Substitutions in a minibinder against the tail terminator

The target is the tail terminator, with this sequence: MRLDDPQATTALRQLLLKLVEGIPISTQLPREVTVPRIRIERVGGKDENRVTASPRFAIQIYAADGPAAERITGQLALALLEGEWPGTRTAAGHRLRGWEEESVMSFPDPDRTDLARWQILGRLRISKLRPA

The binder starts from this sequence: SSEEERRLERVLREMLRVLRHMKGVIFDIKDFDPSVAREYRVEYNKFKSKYRELKSDPERNLELDRKVLREMSETLDRMEEALERLSEEAARRR

All structures and outcomes here are computed predictions, untested by experiment.

What happens when Arg17 changes to Val and Arg20 to His in the binder's first helix? The pair is predicted to be neutral, and the starting design remains the running best. Arg17 forms a salt bridge with target Glu100 but lies near the like charge of target Arg125, while Val17 only grazes target Trp99. His20 keeps the packing against target Pro86 but gives up arginine's hydrogen bonds to the target backbone. New packing between binder Leu16 and target Leu81 may help offset the losses.

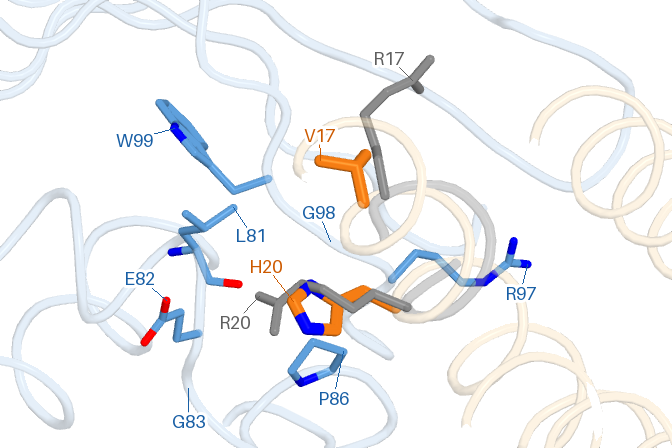
Arg20 to His and Arg17 to Val near target Pro86 and Trp99, with old side chains gray, new ones orange and target residues blue. Each close-up shows one of several predicted models, with close polar atoms joined by dashes; a bond that most other predictions lack is treated as absent in the text.

How does the binder fare with Glu80 to Asp and Glu88 to Gln, both in its third helix? It comes out far behind in the prediction, with no reliable placement on the target. Glu80 hydrogen-bonds to target Asn49 and Thr52 and pairs with target Arg97, and the shorter aspartate may not reach them. Glutamine lacks the charge for Glu88's salt bridge to target Arg50. Either change could be responsible.

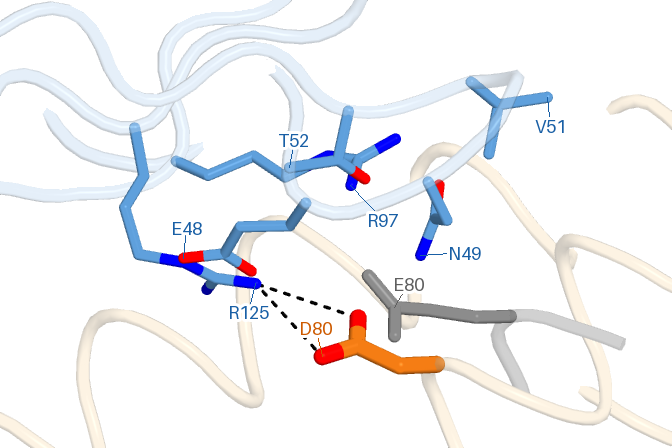
Glu80 to Asp beside target Asn49, Thr52 and Arg97.

What about Asp31 to Glu in the first helix, with Glu80 to Arg? This variant is predicted to be strongly deleterious, and its pose is uncertain. Glutamate preserves the charge that Asp31 offers target Arg89 and Arg95. Arginine at 80, however, puts a positive charge where an acid meets target Arg97, making it the likelier cause.

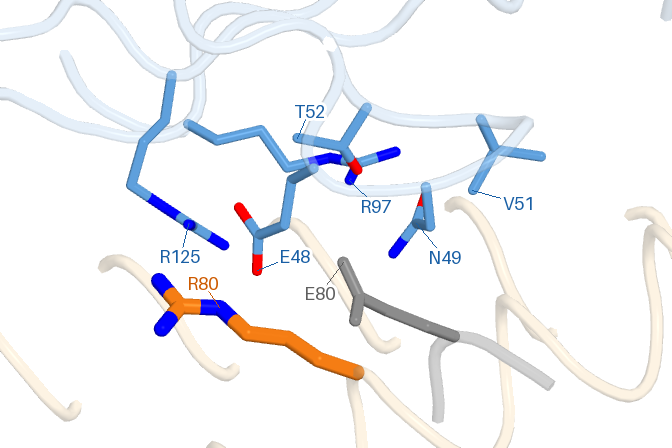
Glu80 to Arg beside target Asn49, Arg97 and Arg125.

What follows from Arg20 to Phe, Asp28 to His and Leu83 to Asp together? The variant falls far behind, and the prediction settles on no pose. Phenylalanine cannot make Arg20's hydrogen bonds. Asp28, in the first helix, bridges target Arg95 and Arg97 and hydrogen-bonds to target Ser127, a setting that should favor an acid over histidine. Leu83, in the third helix, rests on target Val51 and Leu129, where a charge would be awkward to bury. The three effects cannot be separated.

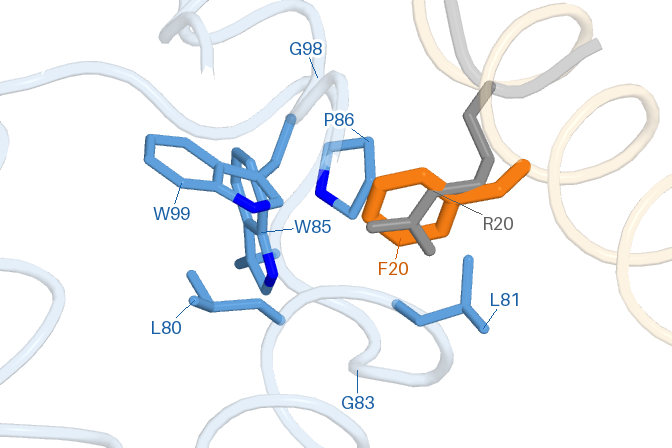
Arg20 to Phe near target Leu81, Gly83 and Pro86.

How do Phe27 to Asn and Glu88 to Met compare with the running best? They are predicted to be highly deleterious, leaving no dependable model of the complex. Phe27, in the first helix, lies against target Gly87 and Arg95, a surface that a small polar side chain probably covers poorly. Methionine, meanwhile, cannot form the salt bridge to target Arg50.

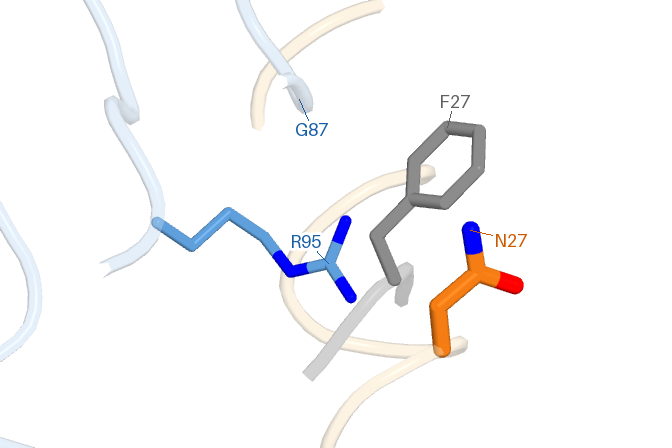
Phe27 to Asn against target Gly87 and Arg95.

What is the effect of Arg20 to Val with Glu80 to Ser? This variant also comes out far behind in the prediction. Val20 still packs on target Pro86, without the backbone hydrogen bonds. Ser80 only brushes target Asn49 and Val51, losing glutamate's hydrogen bonds and its salt bridge to target Arg97. Binder Lys23 also parts from target Glu84. Since the first variant sheds Arg20's hydrogen bonds at no net cost, position 80 is the stronger suspect.

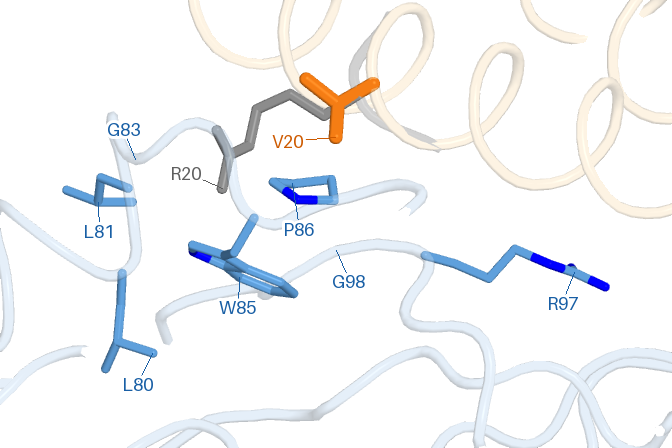
Arg20 to Val near target Leu81, Gly83 and Pro86.

Suppose Asp31 changes to Pro and Glu88 to Lys: what then? The predicted effect is severely deleterious, and no trustworthy pose emerges. Proline removes the acid that pairs with target Arg89 and Arg95 and may distort the helix. Lysine sets a positive charge opposite target Arg50, probably turning attraction into repulsion.

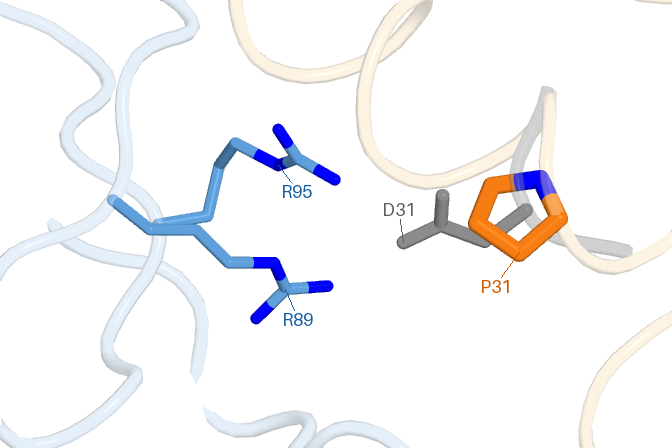
Asp31 to Pro near target Arg89 and Arg95, with the variant overlaid on the earlier pose.

Where do His21 to Glu and Asp28 to Pro, both in the first helix, leave the design? They leave it far behind in the prediction, without a clear binding position. His21 hydrogen-bonds to target Arg97 and packs against it and Arg125, so an acid there looks reasonable. Proline, though, removes Asp28's salt bridges and interrupts the helix's backbone hydrogen bonding, which could mask any benefit.

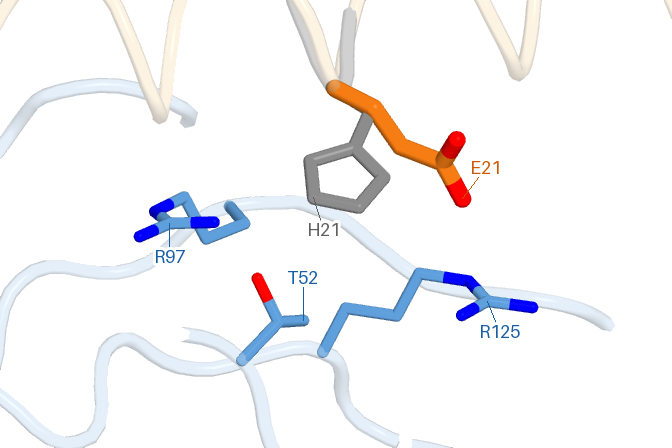
His21 to Glu near target Arg97 and Arg125, overlaid on the earlier pose.

What does Arg17 to Phe do alongside Asp28 to Asn? The pair is predicted to be strongly deleterious, and the binder cannot be placed with confidence. Phenylalanine forfeits the salt bridge to target Glu100, but so does valine in the neutral first variant. Asparagine keeps aspartate's size without its charge, suggesting that charge matters at 28, although the bulk of Phe17 could also contribute.

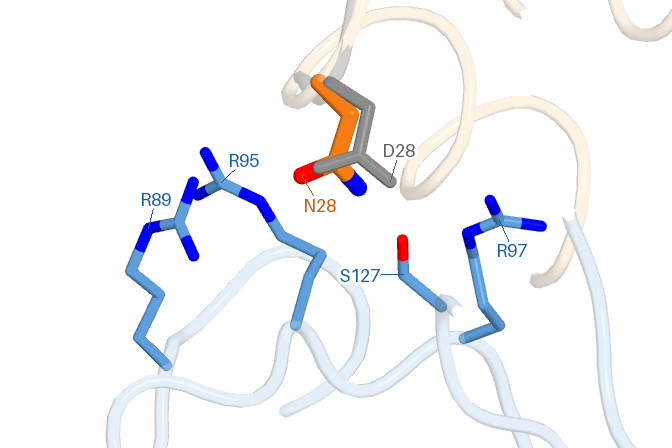
Asp28 to Asn near target Arg95, Arg97 and Ser127, overlaid on the earlier pose.

How does the first helix take His21 to Asn, Gly24 to Ala and Phe27 to Leu? The variant comes out ahead in the prediction and becomes the running best, carrying all three forward. Gly24 hardly reaches the target, whereas Ala24 packs on target Arg97, and alanine generally stabilizes helices. Leu27 covers target Gly87 and Arg95 as phenylalanine does. Asn21 still packs on target Arg97 but loses histidine's hydrogen bond. Elsewhere, binder Glu80 trades its bond to target Thr52 for a salt bridge to target Arg125, and binder Glu84 gains a hydrogen bond to the backbone of target Arg50. Closer packing is a plausible explanation, but no single substitution can claim the gain.

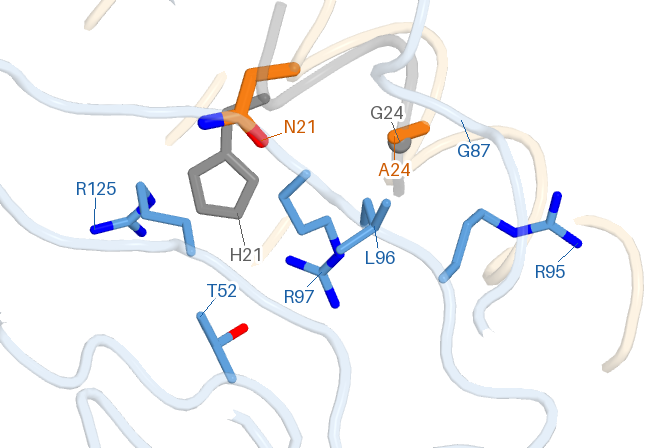
His21 to Asn and Gly24 to Ala near target Arg95, Arg97 and Arg125.

On this new background, what comes of Asp28 to Gln with Ser87 to Glu? The variant drops far behind in the prediction and has no settled pose. Glutamine can hydrogen-bond but cannot replace the salt bridges to target Arg95 and Arg97. Ser87, in the third helix, lightly touches target Leu3, Val51 and Leu129, a hydrophobic patch unlikely to welcome glutamate.

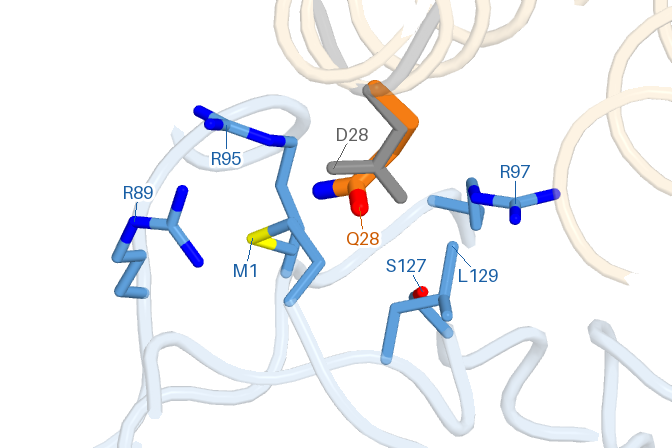
Asp28 to Gln near target Arg95, Arg97 and Ser127, overlaid on the earlier pose.

What if Arg13 and Asp28 both change to Ile? The prediction is strongly deleterious, with the binder's placement in doubt. Arg13, in the first helix, has no consistent target contact to lose. That points toward position 28, where isoleucine offers the target's arginines no charge and its Ser127 no hydrogen bond.

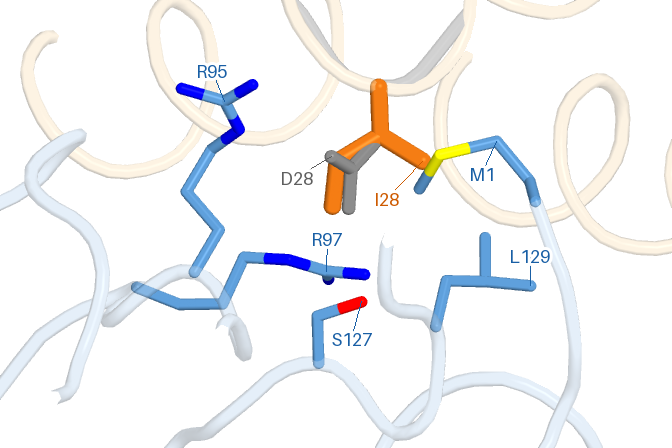
Asp28 to Ile near target Arg95, Arg97 and Ser127, overlaid on the earlier pose.

How do Arg17 to Tyr, Leu83 to Trp and Glu88 to Leu fare? Together they come out far behind, with no convincing predicted complex. Tyrosine gives up the salt bridge to target Glu100. Tryptophan is hydrophobic but may be too large for leucine's place against target Val51 and Leu129. Leucine at 88 replaces an acid that now simply packs on target Arg50. Any of these could contribute.

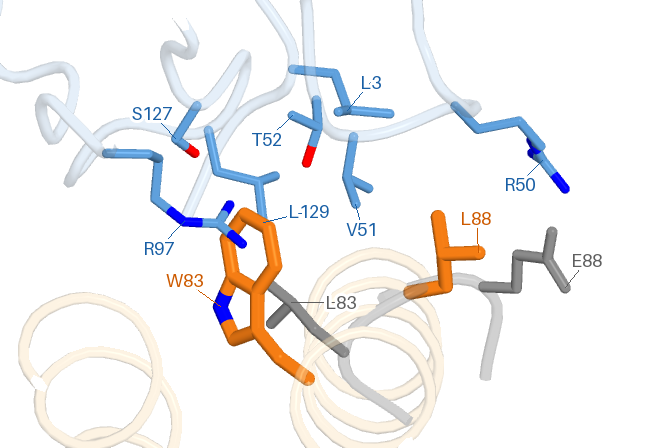
Leu83 to Trp and Glu88 to Leu near target Arg50, Val51 and Leu129.

What results from Arg20 to His with Asp28 to Tyr? A large deleterious effect is predicted, again without a reliable pose. His20 also appears in the neutral first variant, so suspicion falls on tyrosine, which puts a bulky, uncharged ring where aspartate pairs with target Arg95 and Arg97.

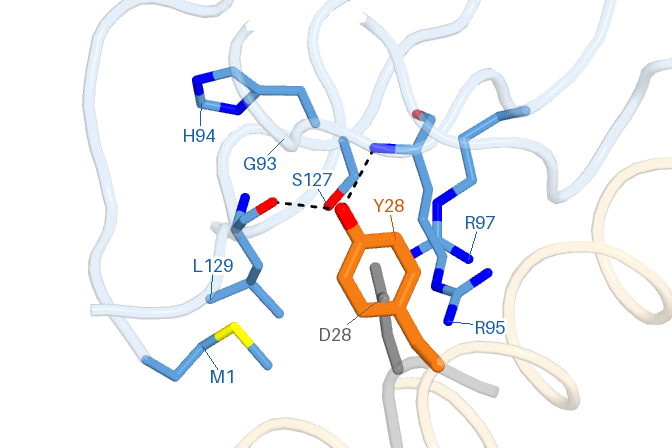
Asp28 to Tyr near target Arg95, Arg97 and Leu129.

What happens with Ser87 to Val and Ala91 to Glu in the third helix? The pair is predicted to be beneficial, and both enter the running best. Where serine makes only glancing contact, valine packs on target Leu3 and Leu129. Ala91 has no steady partner, while Glu91 reaches target Arg50 to form a salt bridge. Each suits its surroundings, though their separate contributions are unknown.

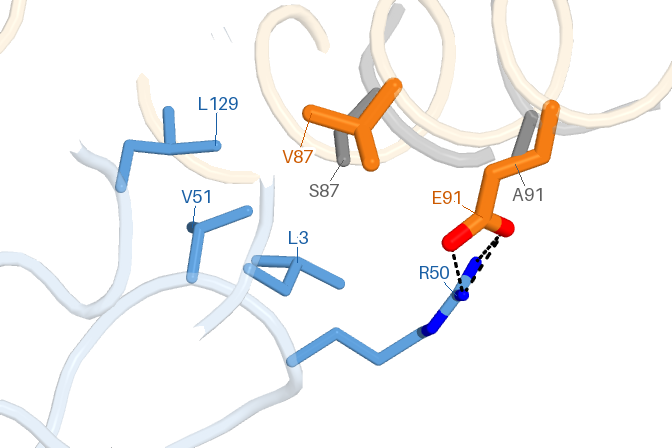
Ser87 to Val and Ala91 to Glu near target Leu3, Arg50 and Leu129.

And what of Arg20 to His with Asp31 to Glu? This variant comes out ahead in the prediction, and both substitutions are kept. His20 retains the packing on target Pro86 but loses arginine's hydrogen bonds to the backbone of target Glu82 and Gly83 and its salt bridge to target Glu84. Glu31, like aspartate, packs on target Met1 and pairs with target Arg89 and Arg95. These contacts do not explain the gain. A small shift in fit might, since binder Arg13 now pairs with target Glu101 and binder Asn21 hydrogen-bonds to target Arg125.

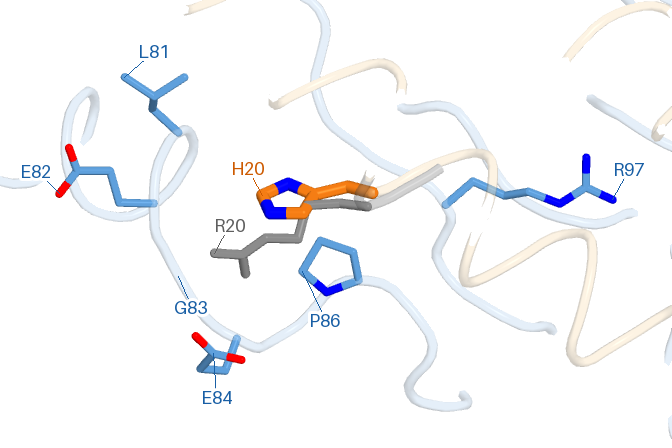
Arg20 to His near target Glu82, Gly83, Glu84 and Pro86.

This last variant is the best overall, far ahead of the start in the prediction and with a confidently modelled interface. It carries His20, Asn21, Ala24, Leu27, Glu31, Val87 and Glu91.

Its sequence is: SSEEERRLERVLREMLRVLHNMKAVILDIKEFDPSVAREYRVEYNKFKSKYRELKSDPERNLELDRKVLREMSETLDRMEEALERLVEEAERRR

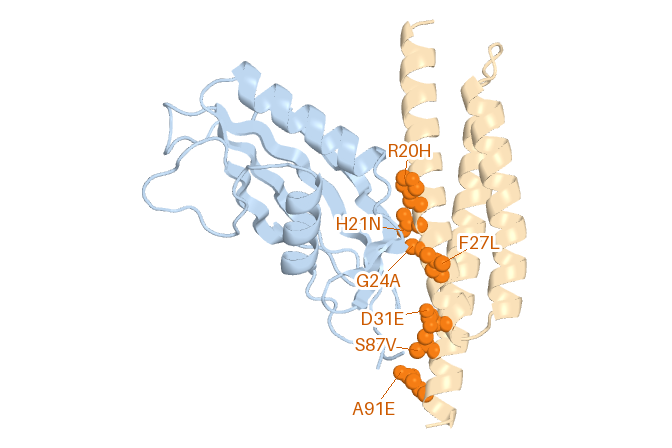
The final complex, with the target pale blue, the binder pale orange and side chains that differ from the start as orange spheres.

The predictions favor a binder whose first and third helices bring acids to the target's arginines. Binder Asp28 serves target Arg95 and Arg97, and binder Glu80 serves target Arg97 and Arg125, apparently needing both its length and its charge. Every variant that changes either falls far behind, though none changes it alone. The same holds for binder Glu88, whose role is less clear. Binder position 31 suits either acid against target Arg89 and Arg95, and Glu91 adds a partner for target Arg50.

Around these charges, the predictions favor small to medium nonpolar side chains: binder Ala24 on target Arg97, binder Leu27 on target Gly87 and Arg95, and binder Leu83 and Val87 on the target's Leu3, Val51 and Leu129 patch. Arginine appears dispensable at binder positions 17 and 20. The changes to avoid, as far as these combined substitutions show, are neutralizing or reversing the key acids, placing proline in the first helix, and putting a charge or a very large ring against the hydrophobic patch.